Plasmid stabilization system, a bacterial protein, confronts a binder with a mostly helical surface where greasy side chains lie among charged ones. Covering the first kind risks stripping water from the second without giving them a partner.

Target sequence: MNVEFLDIAERELDDAFKYYDGIYKGLGLRFIAELESSIERIKLHPAAWQKASSVTHKCLLNRFPYSIIYQIKGDLLLVVAIASSHQRPNYWTNRTSS

Starting nanobody: EVQLLESGGGEVQPGGSLRLSCAASGFTFRNPAESWYRQAPGKQREWVSIIRLFERDSYAESVKGRFTISRDNAKNTLYLQMSSLRAEDTAVYYCARFVRSDDGSDDEWGTIYWGQGTLVTVKP

The two are predicted to dock like this:
Amino acid sequence: MNVEFLDIAERELDDAFKYYDGIYKGLGLRFIAELESSIERIKLHPAAWQKASSVTHKCLLNRFPYSIIYQIKGDLLLVVAIASSHQRPNYWTNRTSS
Amino acid sequence: EVQLLESGGGEVQPGGSLRLSCAASGFTFRNPAESWYRQAPGKQREWVSIIRLFERDSYAESVKGRFTISRDNAKNTLYLQMSSLRAEDTAVYYCARFVRSDDGSDDEWGTIYWGQGTLVTVKP
Repeated sequence: MNVEFLDIAERELDDAFKYYDGIYKGLGLRFIAELESSIERIKLHPAAWQKASSVTHKCLLNRFPYSIIYQIKGDLLLVVAIASSHQRPNYWTNRTSS
Repeated sequence: EVQLLESGGGEVQPGGSLRLSCAASGFTFRNPAESWYRQAPGKQREWVSIIRLFERDSYAESVKGRFTISRDNAKNTLYLQMSSLRAEDTAVYYCARFVRSDDGSDDEWGTIYWGQGTLVTVKP
């Protein structure tokens, strides 16, 4: 299963990394490691995670208030958002298409 | 045990180029994010660049377009190609990576490893 990020989701990931690494150096690396581990778990059972909309799923990180919002398109896992729990719910809904 | 060793630092003229290397031992290269940081004299350590899964990379704004991060997974080596070097790039450069606990213990959940650093000096 191939993994791709929307450009805006990639930017959200970069912003989150910089935010945590700005708190203390290396915390951003811990964030990335958990995010990548979560993507590996999603790939094992892509449809098993909680739905976030009719076409998306949500995986909440264990130690950070962030969720991976993704869509399954055949053999593609498309990450549409790296969403802070402090953001408005469902702010990313205009990013999906059929 | 994970060990990181930087090399390739030295003196260079403004506009010059250097390639830094960070050799890693004690783990496989398959998954971890790897990063470069730097610390100029009298300043706090700052992030420079990161390479992630699928060779995705990001850069600090101050180095974007001039520095390129890469890695060779077969050699467990991280690289930083620096070009168009400026006086403000003078710093000790460190590589870093996060390594999760091998048993999955949540109490420690992993360790950040830092290299010893390699000095880059851009002459006035």

Numbering runs sequentially along each chain rather than by an antibody scheme, and mutations always belong to the binder. All structures and outcomes were computed, not measured. Each variant was built on the running best, initially the starting nanobody, and its mutations were kept only if it ranked higher.

The first variant combined p.Asn31Tyr in CDR1, where asparagine grazed target Glu36, with p.Phe98Glu in CDR3, where phenylalanine covered target Leu29, Arg30 and Ala33. Predicted binding decreased. Glu98 found no lasting partner, while Tyr31 met target Phe17, suggesting that the pose had shifted.

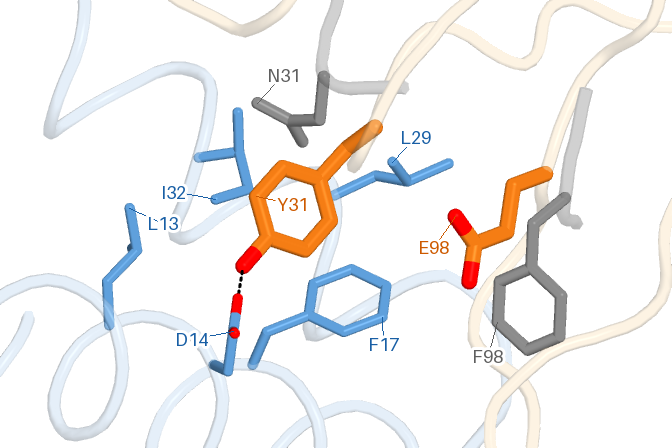
Here p.Phe98Glu and p.Asn31Tyr appear with target Phe17 and Leu29, the old binder overlaid on the new pose, with old side chains gray, new ones orange and target residues blue. Only one of the repeated predictions is pictured each time, with dashes for its possible hydrogen bonds; the text follows the consensus of the predictions, so the two can differ.

In CDR2, p.Ser58Asn replaced a serine hydrogen-bonded to target Asp14, while in CDR3 p.Asp107Gln replaced an aspartate brushing target Arg63. This binder was predicted to engage about as tightly as the running best. Asn58 lost the hydrogen bond, which may therefore have been worth little.

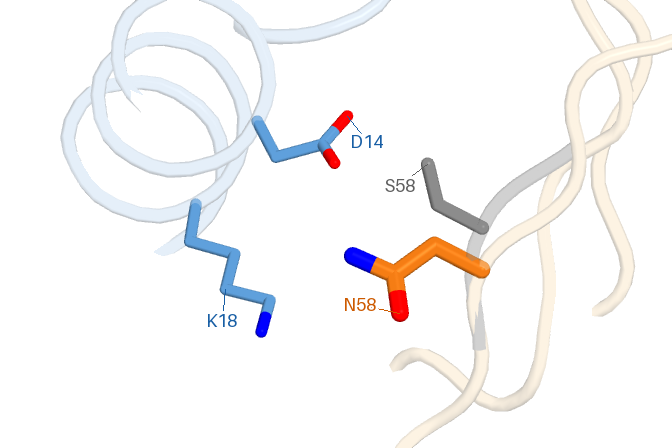
The mutation p.Ser58Asn is shown with target Asp14 and Lys18.

Next, p.Asn31Tyr, beside target Glu36, joined p.Trp109Asp, which removed a CDR3 ring lying against target Arg30, Arg63 and Phe64. The binder was expected to attach with similar firmness. Asp109 formed a salt bridge to target Arg30, perhaps offsetting the lost packing.

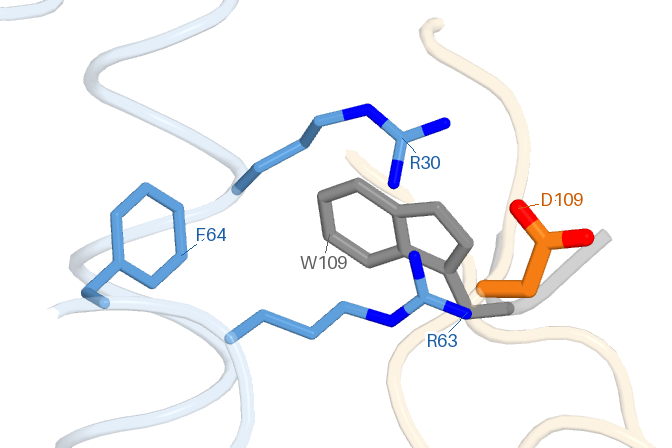
Target Arg30, Arg63 and Phe64 accompany p.Trp109Asp.

The CDR1 mutation p.Ala33Ile enlarged a residue touching target Ile32, and p.Ile50Val trimmed a CDR2 residue touching target Phe17 and Leu29. Computed binding was essentially unchanged. Ile33 spread over target Leu29, Ile32 and Ala33, and Val50 met target Phe17 and Ile32, apparently redistributing coverage of one hydrophobic patch.

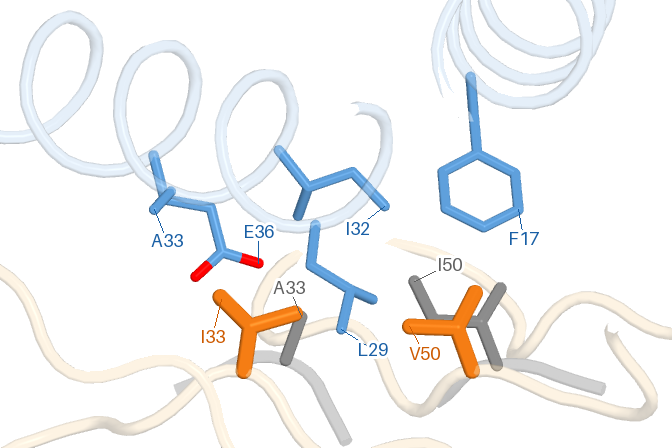
Both p.Ala33Ile and p.Ile50Val appear with target Phe17, Leu29 and Ile32.

In CDR3, p.Phe98Ile replaced the ring over target Leu29, Arg30 and Ala33, and p.Ile112Asn replaced a side chain against target Gly26 and Arg30. The modelled binder engaged less tightly than the running best. Ile98 kept the ring's partners but Asn112 only skimmed the surface, making that polar substitution the likelier cause.

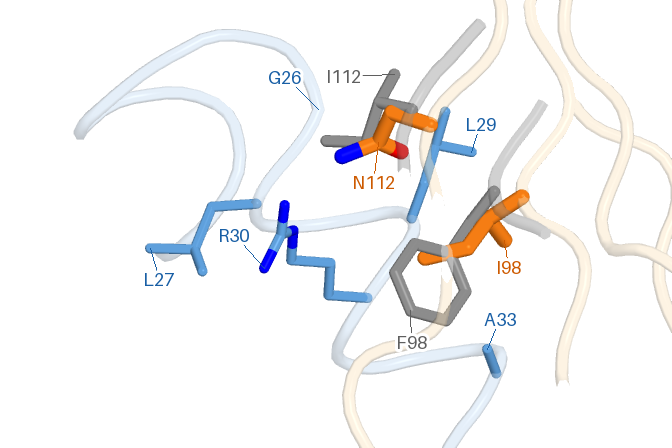
Target Gly26, Leu29 and Arg30 are drawn with p.Phe98Ile and p.Ile112Asn.

Another variant paired p.Ser35Val, at a CDR1 contact with target Leu29, and p.Asp106Tyr, at a CDR3 backbone hydrogen bond to target Arg63. It was predicted to attach far less firmly. Val35 kept its contact, but the hydrogen bond vanished and binder Tyr37 left target Lys25. Either substitution may have disturbed the fit.

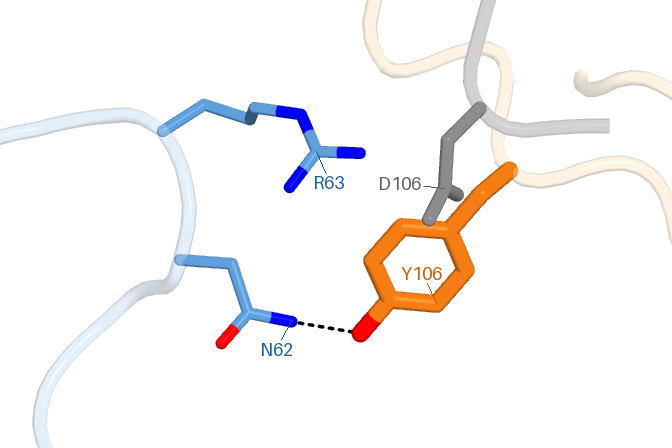
This view shows p.Asp106Tyr with target Asn62 and Arg63.

The CDR3 mutations p.Arg97Lys and p.Phe98Leu changed an arginine grazing target Leu29 and the ring covering target Leu29, Arg30 and Ala33. Predicted binding held level. Leu98 retained only target Arg30, but binder Asp107 and Trp109 gained backbone hydrogen bonds, possibly compensating.

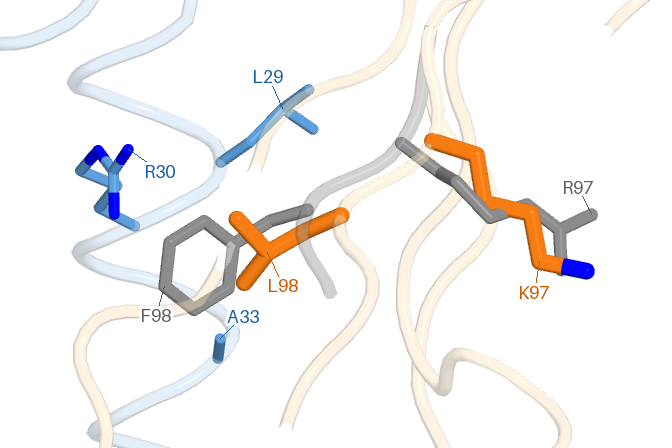
Target Leu29, Arg30 and Ala33 accompany p.Arg97Lys and p.Phe98Leu.

With p.Tyr59Gln in CDR2 and p.Gly110Lys in CDR3, the outgoing residues made a faint contact with target Lys18 and a backbone hydrogen bond to target Arg30, respectively. Expected engagement was looser than the running best's. Neither replacement held a contact, and binder Trp109 left target Arg63, so lysine may have reshaped the loop.

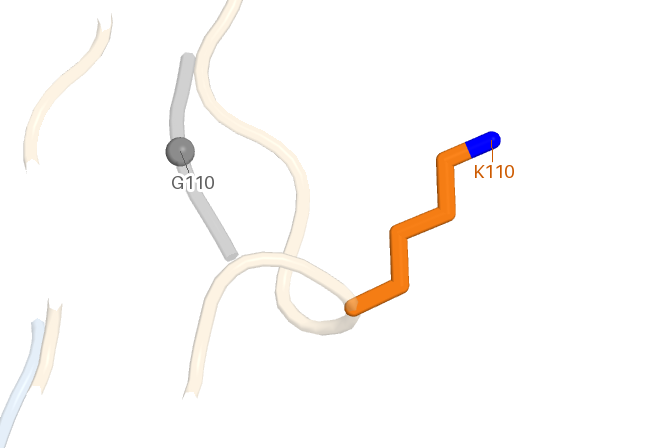
The mutation p.Gly110Lys is shown with the old binder overlaid on the new pose.

In CDR2, p.Arg52Asp replaced an arginine that paired with target Glu10 while lying on target Leu13 and Ile32, and p.Leu53Met altered a contact with target Glu36. The modelled binder attached about as firmly. Asp52 sat near the like charge of target Glu36, but Met53 reached target Glu40 and binder Phe54 gained packing, plausibly balancing the cost.

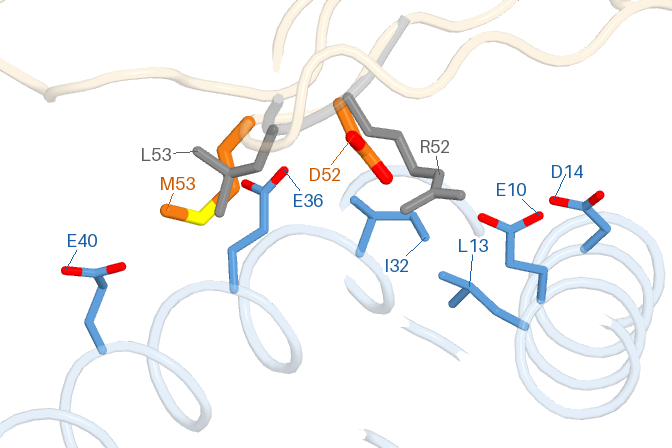
Both p.Arg52Asp and p.Leu53Met appear with target Glu10, Glu36 and Glu40.

A further variant combined p.Ser35Val, where serine touched target Leu29, with p.Trp109Asp, where tryptophan covered target Arg30, Arg63 and Phe64. Computed binding decreased. Val35 kept its contact, and Asp109 formed a salt bridge to target Arg63. Since Asp109 had been tolerated earlier and both Val35 variants fell, valine seemed the likelier cause, though its contacts did not show why.

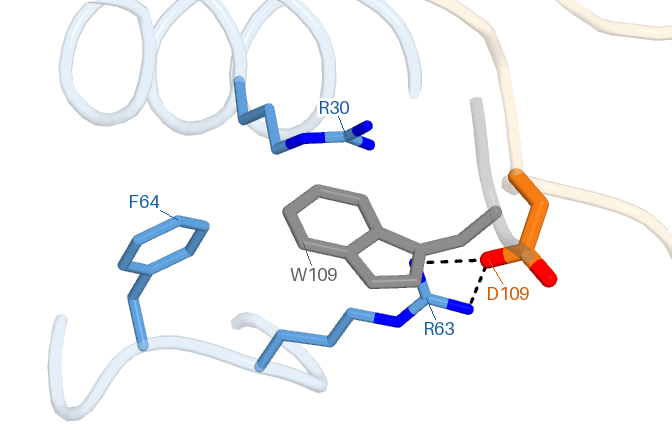
This view shows p.Trp109Asp with target Arg30, Arg63 and Phe64.

In CDR3, p.Phe98Val shrank the residue over target Leu29, Arg30 and Ala33, and p.Gly110Pro replaced the glycine hydrogen-bonded to target Arg30. Predicted engagement roughly matched the running best's. Val98 still touched target Leu29 and Ala33, and Pro110 kept the backbone bond, probably preserving the loop's hold.

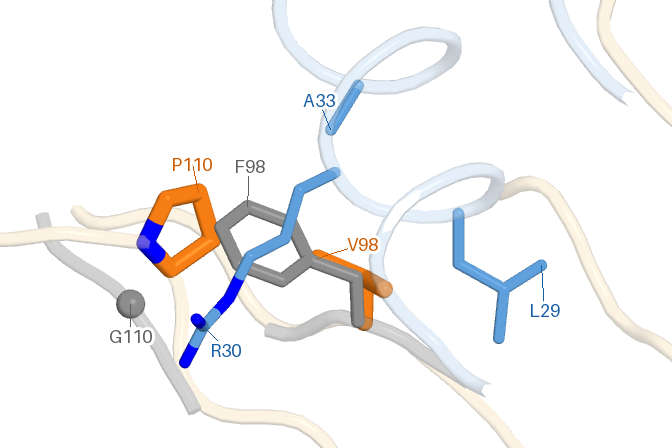
Target Leu29, Arg30 and Ala33 accompany p.Phe98Val and p.Gly110Pro.

Then p.Pro32His, at a CDR1 proline grazing target Glu36, accompanied p.Phe98Glu, at the ring over target Leu29, Arg30 and Ala33. This binder was expected to attach more firmly and became the running best. His32 settled against target Glu36, while Glu98 kept only target Ala33. The histidine may explain the gain, though it was never tested alone.

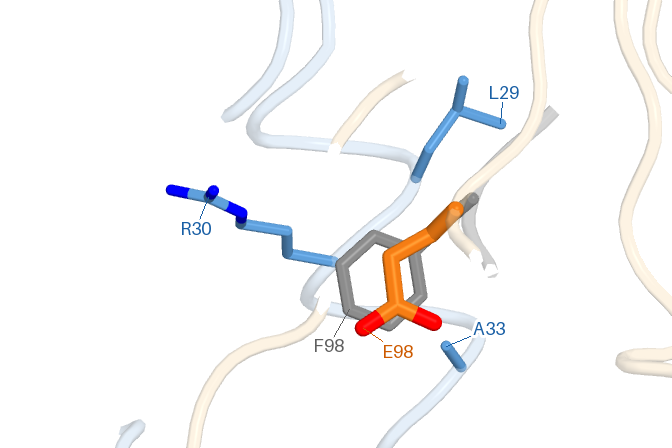
This view shows p.Phe98Glu with target Leu29, Arg30 and Ala33.

The mutations p.Phe29Tyr in CDR1 and p.Glu55Val in CDR2 replaced residues without stable target contacts. Predicted binding increased, and both were kept. Tyr29 stayed off the interface, whereas Val55 nestled against target Phe5, Glu10 and Leu13. A small hydrophobic residue probably suited this greasy, acid-edged patch better than glutamate.

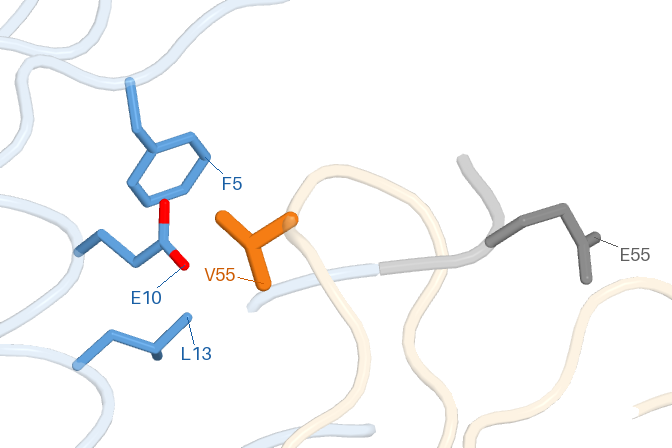
An overlay shows p.Glu55Val with target Phe5, Glu10 and Leu13.

Next came p.Leu53Lys, where leucine rested on target Glu36, and p.Glu108Asp, where a CDR3 glutamate brushed target Arg63. The modelled binder engaged about as tightly as the running best. Lys53 added a salt bridge to target Glu40, perhaps worth little because water competes for such charges.

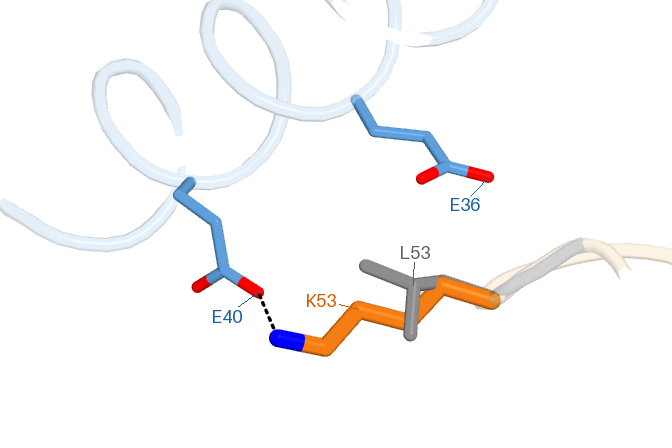
Target Glu36 and Glu40 accompany p.Leu53Lys.

The pair p.Ser58Leu and p.Glu98Phe replaced a serine by then only grazing target Asp14 and a glutamate touching target Arg30 and Ala33. Computed attachment was firmer, giving a new running best. Leu58 lay against target Asp14 and Phe17, and the restored Phe98 regained target Leu29. Both plausibly buried more hydrophobic surface.

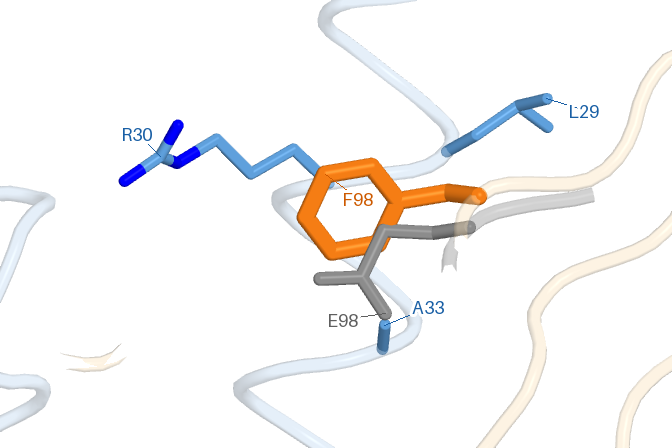
The mutation p.Glu98Phe appears with target Leu29, Arg30 and Ala33.

With p.Val55Phe and p.Ala96Tyr, rings replaced the valine on target Phe5, Glu10 and Leu13 and a CDR3 alanine skimming target Leu29. Predicted binding fell sharply. Phe55 reached target Leu35, Glu36 and Ile39, and Tyr96 met target Lys25 and Gly26. Yet binder Ala33, Ser35 and Leu58 lost contacts, as if the bulk had propped the interface open.

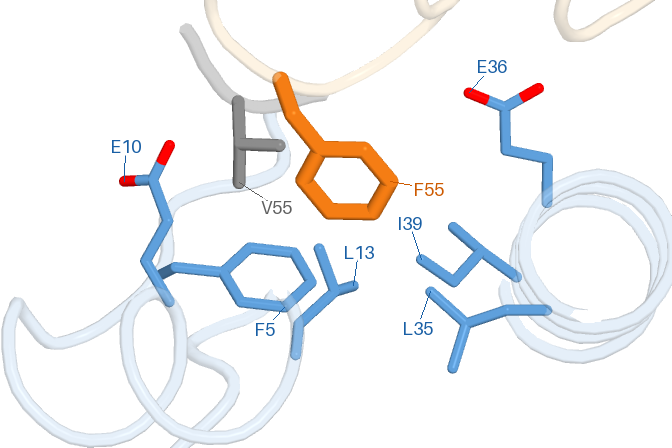
Target Phe5, Leu13, Leu35 and Ile39 are drawn with p.Val55Phe.

In CDR3, p.Asp107Val and p.Glu108Asp changed two residues that lightly touched target Arg63. The binder was expected to engage about as tightly as the running best. Val107 gained a backbone hydrogen bond to that arginine, apparently adding little.

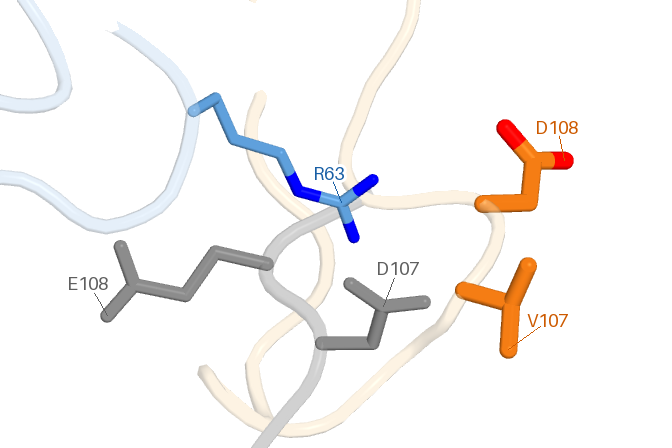
An overlay shows p.Asp107Val and p.Glu108Asp with target Arg63.

Then p.Val55Glu replaced the valine against target Phe5, Glu10 and Leu13, and p.Glu108Asn changed the glutamate brushing target Arg63. The modelled binder attached less firmly. Asn108 held no contact, while Glu55 stayed on target Phe5 and Leu13 but approached target Glu36. Charge repulsion beside a greasy patch was the likely cost.

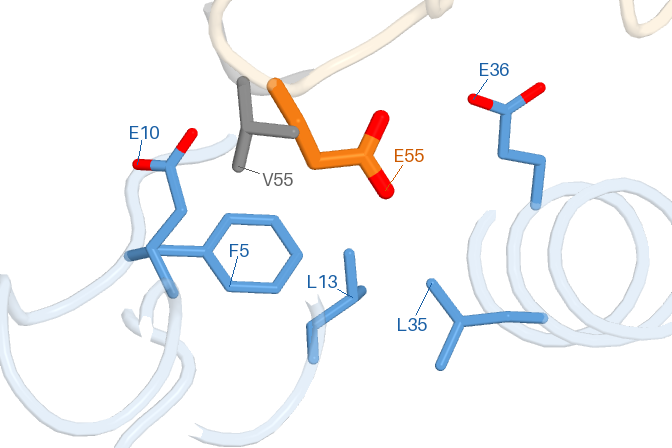
Target Phe5, Leu13 and Glu36 accompany p.Val55Glu.

In CDR2, p.Arg52Tyr replaced an arginine by then paired with target Asp14 and resting on target Ile32, and p.Val55Tyr replaced the valine on target Phe5, Glu10 and Leu13. Computed binding dropped steeply. Tyr52 and Tyr55 hydrogen-bonded to target Asp14 and Glu10, respectively, but the valine's packing disappeared and binder Ala33 and Ile50 lost contacts. The rings may have been too bulky for a close fit.

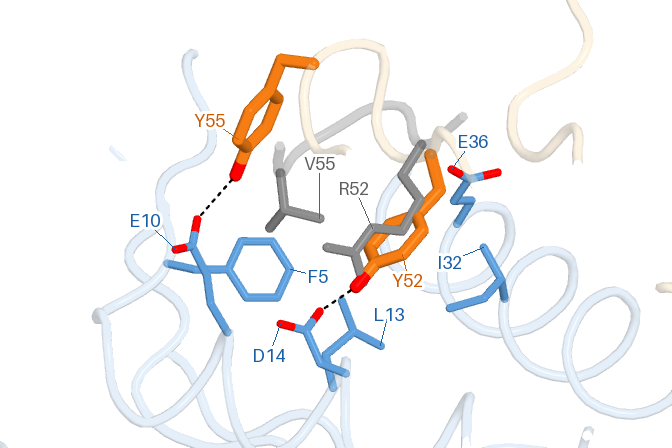
Both p.Arg52Tyr and p.Val55Tyr appear with target Glu10, Leu13, Asp14 and Ile32.

The best design overall carried p.Phe29Tyr, p.Pro32His, p.Glu55Val and p.Ser58Leu, with Phe98 restored. It was predicted to bind far better than the starting nanobody, with a confidently modelled interface.

Final nanobody: EVQLLESGGGEVQPGGSLRLSCAASGFTYRNHAESWYRQAPGKQREWVSIIRLFVRDLYAESVKGRFTISRDNAKNTLYLQMSSLRAEDTAVYYCARFVRSDDGSDDEWGTIYWGQGTLVTVKP

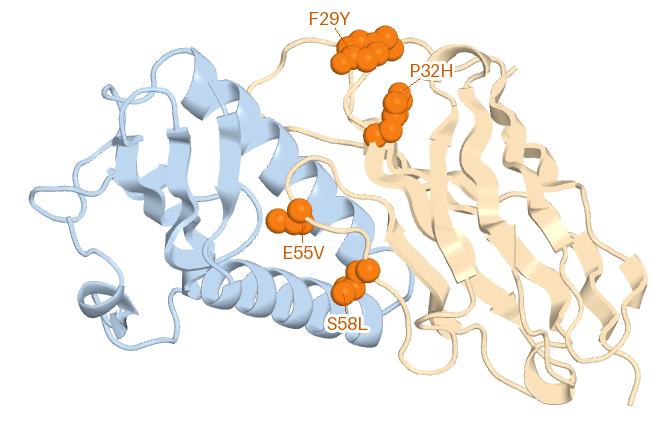
The final complex shows the target in pale blue and the binder in pale orange, with side chains that differ from the start as orange spheres.

The predictions favored close hydrophobic coverage of the target's helices. Binder Trp47, Ile50 and Leu58 covered target Phe17, binder Phe98 covered target Leu29 and Ala33, and binder Phe54 and Val55 extended the coverage to target Val3, Phe5, Leu13 and Ile39. Nearby acids received polar partners, with binder Tyr37 meeting target Asp21, binder Arg52 meeting target Asp14, and binder Arg56 meeting target Glu10 and Asp14.

Because mutations came in pairs, preferences at single binder positions remained inferences. The predictions favored a compact hydrophobic residue at 55, leucine at 58 and a nonpolar residue at 112, while 98 tolerated several substitutes. They argued against an acid or a ring at 55, bulk at 96, valine at 35 and lysine at 110.